Swaps in a minibinder against a FecR family protein

The target is a FecR family protein from Chromobacteriaceae: MKRKEYGGVRAGWLCWLCLLLVPAAMAEEAGIGTVKTVSGNVQIKRGTQAVPAVPGQTLQVADQVQTGAASAVGIMLRDKTMLSAGAMSLLQLDKFNFDNKTQQGALQATLKKGRLGVISGAIAKHSPESVQFRTSTMTLGVRGTEFIIEAQDRGDTP

The starting minibinder: GDRVRFNTPNGTLEIELDDDGRLVVRRSSTAPKADRDIAYWVELPQIDLTLELDGAGRAIPRSRDPRLLRAVRRALA

Predicted starting complex, target first:
């Protein structure tokens, strides 16, 4: 009597064991936050590399996050700050540190163009003077919970 | 120009530095309640101006230039 047509009893697991693979270490590299959502074309620029953003990807200080047309990205930093960049945005993560014990730290980010929504996290509650968001003409300090920044693209004006 | 929009319990407050370097403040709220807690601040260093905003969207200007300060207070009224 054969009953393996049950349809789920395949074991295709061993062909992958001898492969390289899983550079699991990359998720632990001094991360300051994580990509939570991606819609459309989103890239992370780090040094000389640019890679497509995917959910779960770890971000580092000095990363630039770029969104294309009809694109968006959601980011959660380690202090629970949430960043949401809309279409045609260029966001630079200038500075971040956070001490889980004291809930203190620093956060600096620059929106070079586009649209950025911010929901404040623990740094803004405990060290509000250490949180800054910048554009070319404005520096914004935050103690509140939520705001939206829009930056005009000056690099291709006139 | 660049702009910042705050969502407050009494509506929205928008602050923009326009193309001529002038401060534009837009508000969609009705008569706001007085709220003395400062929730945000916006620095406009090119014109030596800082706006401190409370949770109700009321802006308190600070500047070392008394003429600018008087003009901004008039515009915020």
């Amino acid at each position: 009597m054969k009953r393996k047509e049950y349809g789920g009893v395949r074991a295709g697991w061993l062909c992958w064991l001898c492969l390289l693979l899983v550079p699991a270490a990359m998720a632990e590299e001094a991360g300051i936050g994580t990509v939570k959502t991606v819609s459309g074309n989103v890239q992370i620029k780090r040094g000389t590399q640019a890679v497509p953003a995917v959910p779960g990807q770890t971000l580092q200080v000095a990363d630039q996050v770029q969104t294309g047309a009809a694109s968006a990205v959601g980011i959660m930093l380690r202090d629970k700050t949430m960043l949401s960049a809309g279409a045609m945005s260029l966001l630079q993560l200038d500075k971040f540190n956070f001490d889980n014990k004291t809930q203190q730290g620093a956060l600096q980010a620059t929106l070079k163009k586009g649209r950025l929504g911010v929901i404040s996290g623990a740094i803004a509650k405990h060290s509000p003077e250490s949180v800054q968001f910048r554009t070319s003409t404005m520096t914004l300090g935050v103690r509140g919970t939520e705001f939206i920044i829009e930056a005009q693209d000056r690099g291709d004006t006139p | 120009g660049d702009r910042v929009r705050f969502n407050t319990p009494n509506g929205t407050l928008e602050i923009e530095l326009d193309d001529d370097g002038r401060l534009v403040v837009r508000r969609s709220s009705t008569a706001p309640k007085a709220d003395r807690d400062i929730a945000y601040w916006v620095e406009l260093p090119q014109i030596d101006l800082t706006l401190e905003l409370d949770g109700a969207g009321r802006a308190i200007p600070r500047s070392r230039d008394p003429r600018l300060l008087r003009a901004v207070r008039r515009a915020l009224a």

All structures and binding effects here are model predictions, and experiments might show otherwise.

The starting design, our first baseline, has no reliable placement on the target, so its loop residue E43 has no known partner. With E43Q, is predicted binding tightened or loosened?

Prediction: Seemingly neither, and the baseline stands. Q43 rests against target T139 and shares a backbone hydrogen bond with it, a bond that needs no particular side chain.

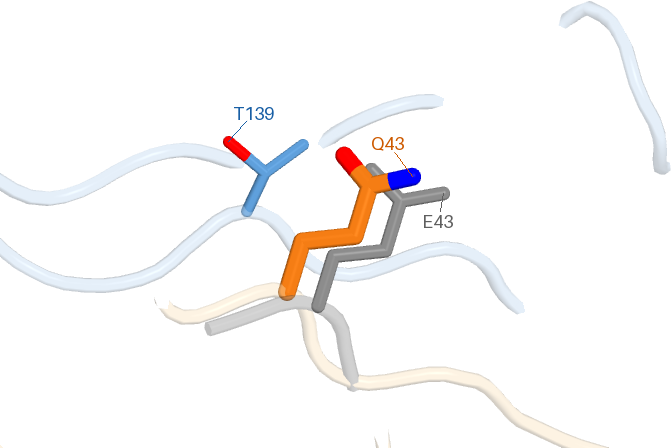
E43Q beside target T139, with the old side chain gray, the new one orange and target residues blue. Here and below, any dashes link polar atoms that lie close in one sampled model; the description keeps to bonds found in a majority of the models.

Could you tell me whether R5A/Y40W, in binder strands 1 and 4 where contacts are likewise undefined, improves the predicted affinity?

Prediction: No, affinity is steady. Trimming the arginine and enlarging the aromatic ring leaves the binder's placement uncertain.

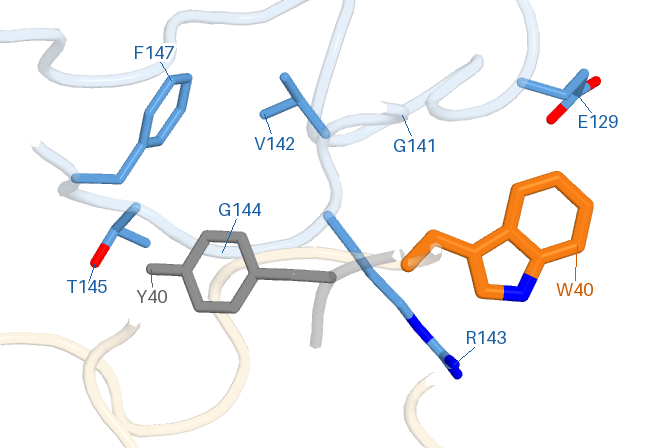
Y40W near target V142, R143 and F147.

Binder D2, in strand 1, has no assignable contacts. Relative to the baseline, would D2E be expected to raise or lower binding?

Prediction: Lower it, most likely. The charge is kept, so the extra length may be the trouble, but there is no dependable structure to confirm this.

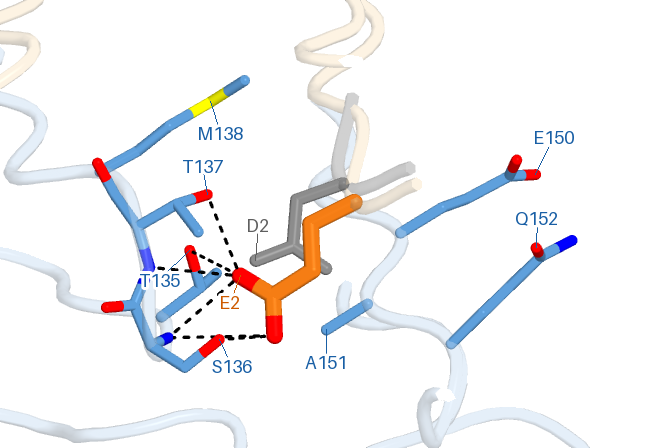
D2E near target T135, S136 and T137.

State how D2H/R5F, replacing two charged strand 1 residues with unknown partners, alters the modelled interaction.

Prediction: The interaction is diminished. The mutant finds no settled position, and neither swap can be singled out.

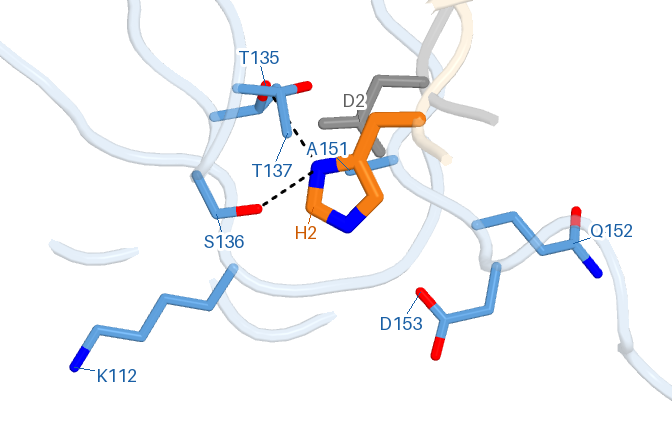
D2H near target T135, T137 and Q152.

Binder I15, in strand 2, and Y40 also lack defined contacts. With I15L/Y40F, is computed binding tightened or loosened?

Prediction: Seemingly neither. L15 grazes target M138 and F40 leans on target V142, but these nonpolar contacts bring no clear gain.

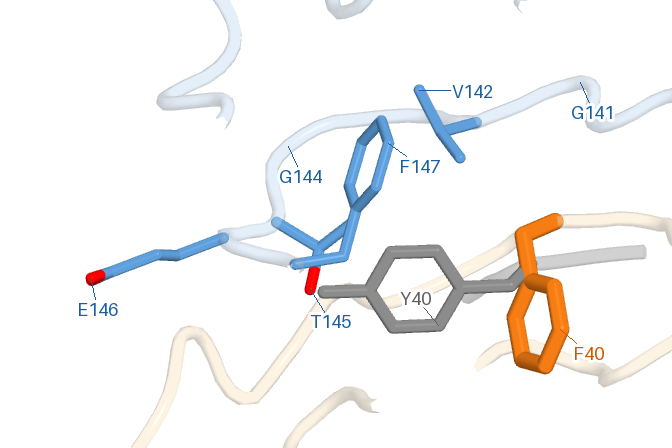
Y40F near target V142 and F147.

I'd be obliged to know whether T8M/W41T, at strand 1 and strand 4 positions without established partners, improves the predicted affinity.

Prediction: Yes, affinity improves, and this mutant becomes the baseline. The binder now has a defined placement, with T41 bonded backbone to backbone with target G141, while M8 makes no lasting target contact. Threonine favors strands and may help the pairing, although the two swaps are not tested separately.

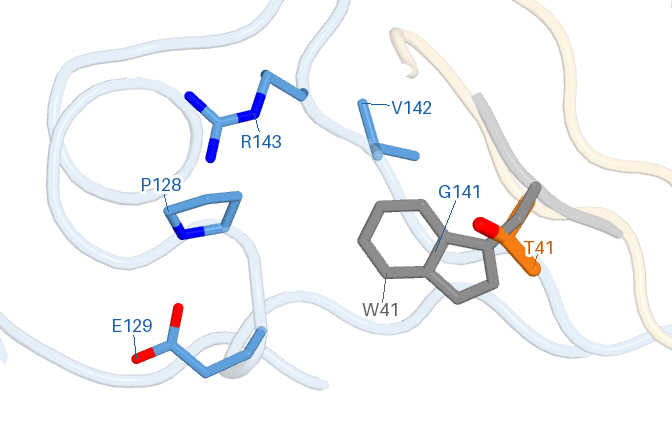
W41T near target G141, V142 and R143.

Binder V4 now nestles against target L140 and F147. Binder Y40 touches target V142, G144 and F147 and hydrogen-bonds to the backbone of T145 and E146, while binder E43 pairs with target T139. Would V4D/Y40L/E43N be expected to raise or lower binding?

Prediction: Lower it sharply, and the placement becomes uncertain. A plausible cause among the three is V4D, which puts a charge against a hydrophobic patch.

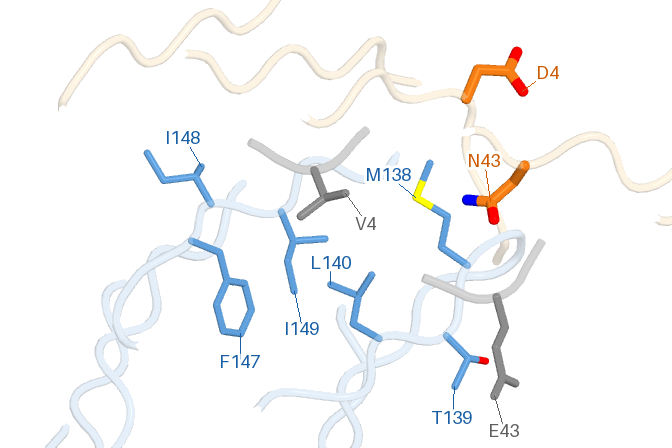
V4D and E43N laid onto the baseline's pose, near target T139, L140 and F147.

Binder R3 lies against target E150, making both a backbone hydrogen bond and a salt bridge. State how R3P alters the predicted interaction.

Prediction: It is diminished, and no reliable arrangement remains. Proline has neither an amide hydrogen nor a positive charge, so it probably undermines both links.

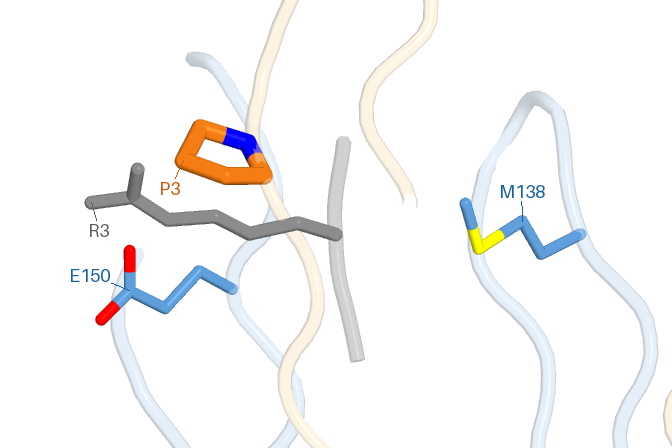
R3P laid onto the baseline's pose, near target M138 and E150.

Binder D2 hydrogen-bonds to target T135, S136, T137 and Q152 and forms a salt bridge with R154. The backbones of binder G1 and T41 bond to target Q152 and G141, respectively. With G1L/D2L/T41I, is modelled binding tightened or loosened?

Prediction: Loosened, by the look of it, with no clear placement. Leucine cannot reproduce the aspartate's polar network, a likely cost, though the other swaps may contribute.

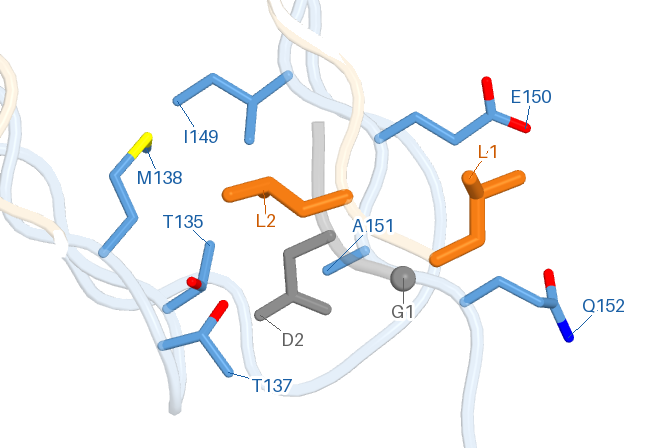
D2L and G1L near target T135, T137 and Q152.

Binder Y40 offers its ring to target V142, G144 and F147 and hydrogen bonds to the nearby backbone. Could you tell me whether Y40V improves the computed affinity?

Prediction: No, affinity is steady. V40 only brushes target G141, V142 and T145, and binder A39 loses its backbone bond to target G144. The tyrosine's contacts appear dispensable.

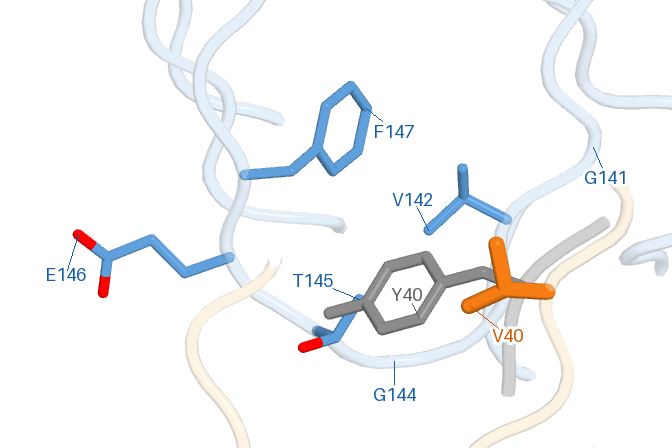
Y40V near target G141, V142 and T145.

Binder V4 and Y40 both touch target F147, with L140 and V142 among their other target partners. Would V4I/Y40F be expected to raise or lower binding?

Prediction: Neither, most likely. I4 meets target M138 and L140, and F40 meets target L140 and V142. Binder F6 gains contact with L140 as binder V42 loses it, suggesting an even trade of hydrophobic contacts.

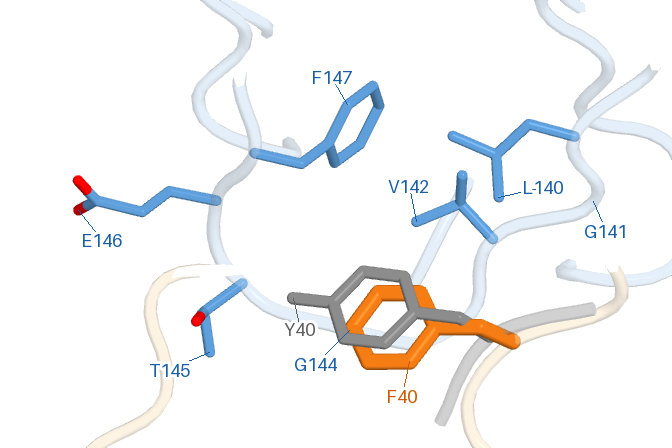
Y40F near target L140, V142 and F147.

Binder D2 ties the target's T135 to T137 loop to its Q152 and R154. State how D2Y alters the computed interaction.

Prediction: It is greatly diminished, and the binder's position is no longer clear. A bulky, neutral ring probably cannot serve a site where hydroxyl groups and an arginine surround a small carboxylate.

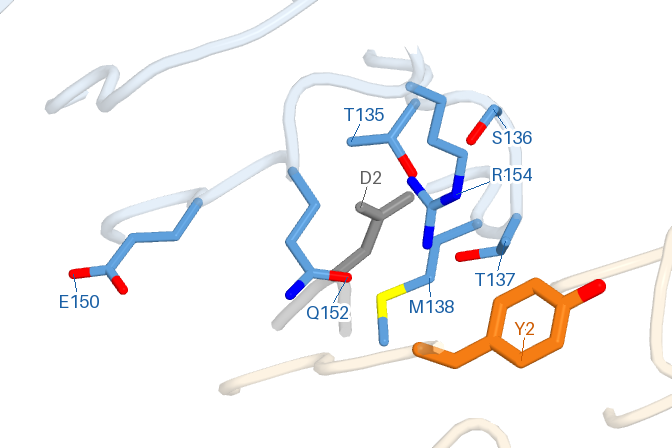
D2Y laid onto the baseline's pose, near target T135, S136, T137 and R154.

Binder L17, in strand 2, skims target T137 and M138, and binder E43 pairs with target T139. With L17S/E43S, is predicted binding tightened or loosened?

Prediction: Loosened, it seems, and the placement is unresolved. Serine could keep the backbone bond at position 43, so losing the leucine may instead weaken the binder's own core, but the contacts do not settle this.

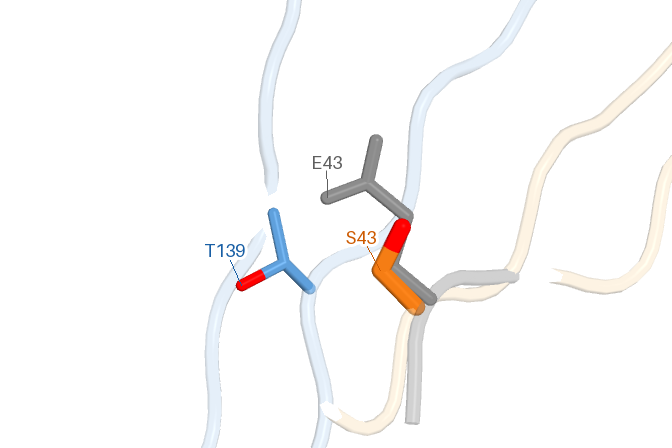
E43S beside target T139.

Binder N7, in strand 1, touches target E146 and hydrogen-bonds to it through backbone and side chain. May I ask whether N7F improves the predicted affinity?

Prediction: Yes, affinity improves, giving a new baseline. F7 keeps the backbone bond and spreads across target E146, F147 and I148. The added packing presumably outweighs losing the side-chain bond and the link from binder A39 to target G144.

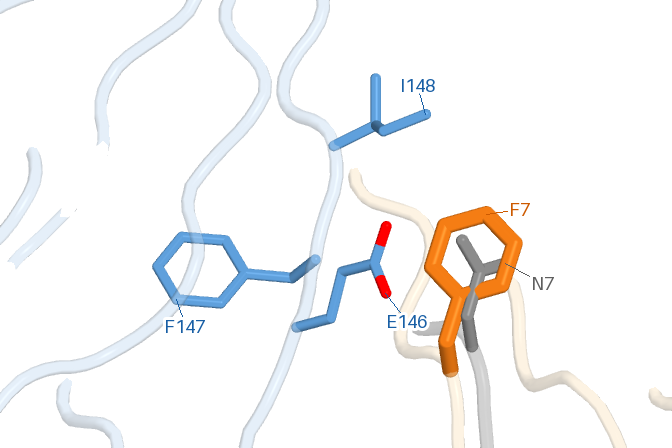
N7F near target E146, F147 and I148.

Binder A39, in strand 4, pairs with the backbone of target R143. Relative to the baseline, would A39W be expected to raise or lower binding?

Prediction: Raise it, most likely, and the swap is kept. W39 retains that pairing, covers target G144 and bonds to its backbone. Binder D2 also gains contact with target M138, and binder T41 a further bond to target G141, suggesting a snugger fit overall.

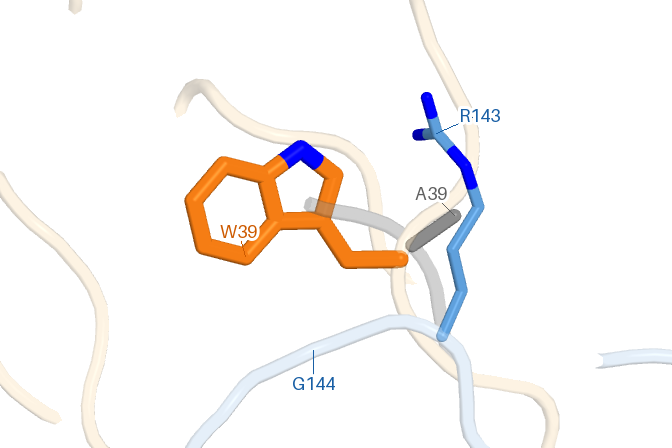
A39W near target R143 and G144.

Binder D2 holds its polar network, including target R154, while binder R3 and R5 pair with target E150 and I148. State how D2N/R3L/R5M alters the modelled interaction.

Prediction: It is severely diminished, leaving no trustworthy placement. Removing the charges that bridge to target R154 and E150 is a likely reason, though no swap is isolated.

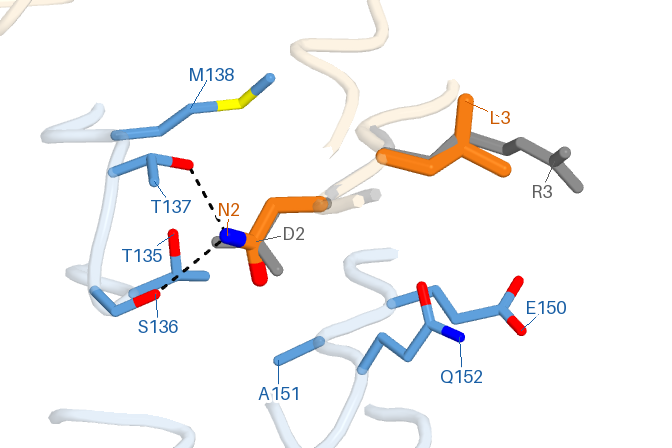
D2N and R3L near target T135, T137 and E150.

Binder Y40 still contacts target V142 and G144 through F147, and binder T41 bonds to target G141. With Y40A/T41S, is predicted binding tightened or loosened?

Prediction: Tightened, by the look of it, and both swaps join the baseline. A40 touches only target V142, S41 keeps the bonds to G141, and binder W39 loses its hold on target G144. These reduced contacts do not explain the gain.

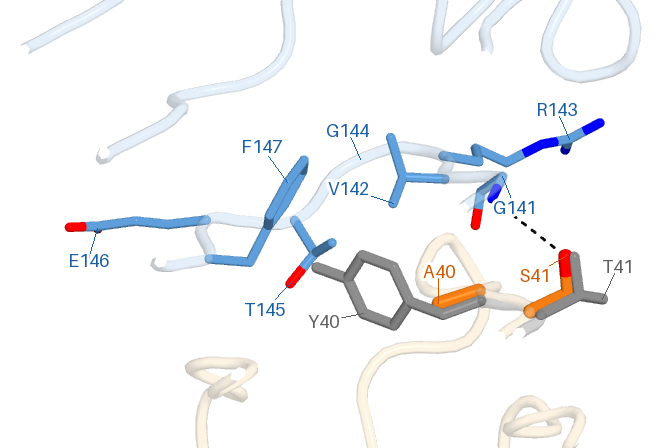
Y40A and T41S near target G141, V142 and F147.

Binder R5 pairs with target I148, binder W39 lies on target G141 and pairs with R143, and binder L49, in strand 5, has no persistent target contact. Could you tell me whether R5I/W39E/L49F improves the modelled affinity?

Prediction: Yes, affinity improves, and all three are carried forward. I5 keeps its backbone bond, but E39 leaves the interface and binder S41 releases target G141. Instead, F49 pairs with target T139 and G141, binder I47 pairs with target T137 and touches M138, and binder F6 reaches target V142. Strand 5 apparently takes over from strand 4 and may fit this edge better, though which swap drives the shift is unknown.

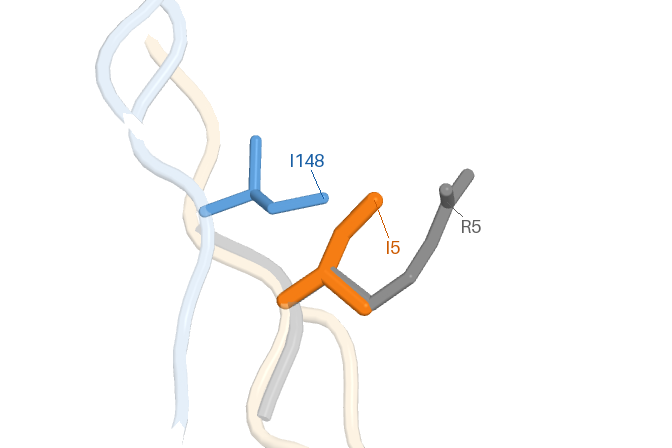
R5I beside target I148.

Binder I38, in strand 4, makes no sustained contact with the target. Would I38E be expected to raise or lower binding?

Prediction: Lower it, most likely. E38 also stays out of contact, yet binder D2 loses its salt bridge to target R154. The effect seems indirect, perhaps because a charge beside binder E39 unsettles the fold.

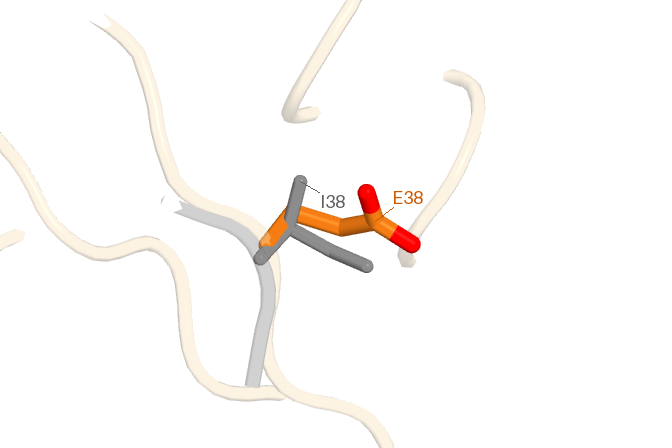
I38E, with no target residue close enough to draw.

The best design overall is the R5I/W39E/L49F mutant, predicted to bind far better than the start and with a confidently modelled interface. Its accumulated swaps are R5I/N7F/T8M/A39E/Y40A/W41S/L49F.

Its sequence: GDRVIFFMPNGTLEIELDDDGRLVVRRSSTAPKADRDIEASVELPQIDFTLELDGAGRAIPRSRDPRLLRAVRRALA

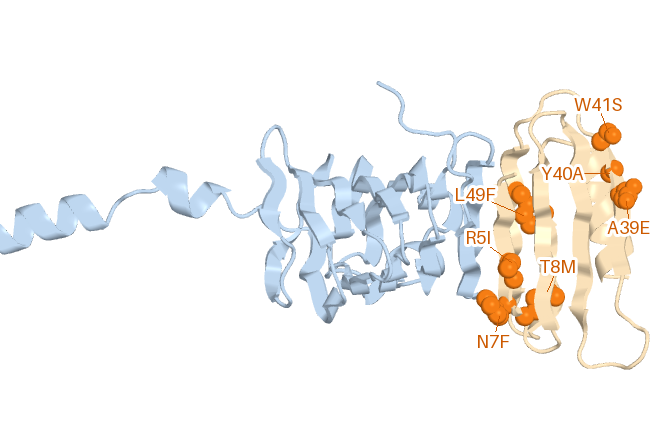
The final complex, with the target pale blue, the binder pale orange and side chains that differ from the start as orange spheres.

The predictions favor a binder that pairs its backbone with two target strands. Binder R3, I5 and F7 pair with target E150, I148 and E146, while binder I47, F49, L51 and L53 run along target T137 to R143. Hydrophobic side chains at binder positions 4, 6 and 7 cover target M138, L140, V142, F147 and I148, with phenylalanine preferred over asparagine at 7.

They also favor matched charges: aspartate at binder position 2 for the target's T135 to T137 loop and R154, and arginine at 3 for target E150. Binder D19 and E52 add salt bridges to target R154 and R143, though neither is varied. A large side chain at binder position 40 appears unnecessary. The predictions argue against replacing D2, even with glutamate, and against proline at 3, glutamate at 38 and probably a charge at 4.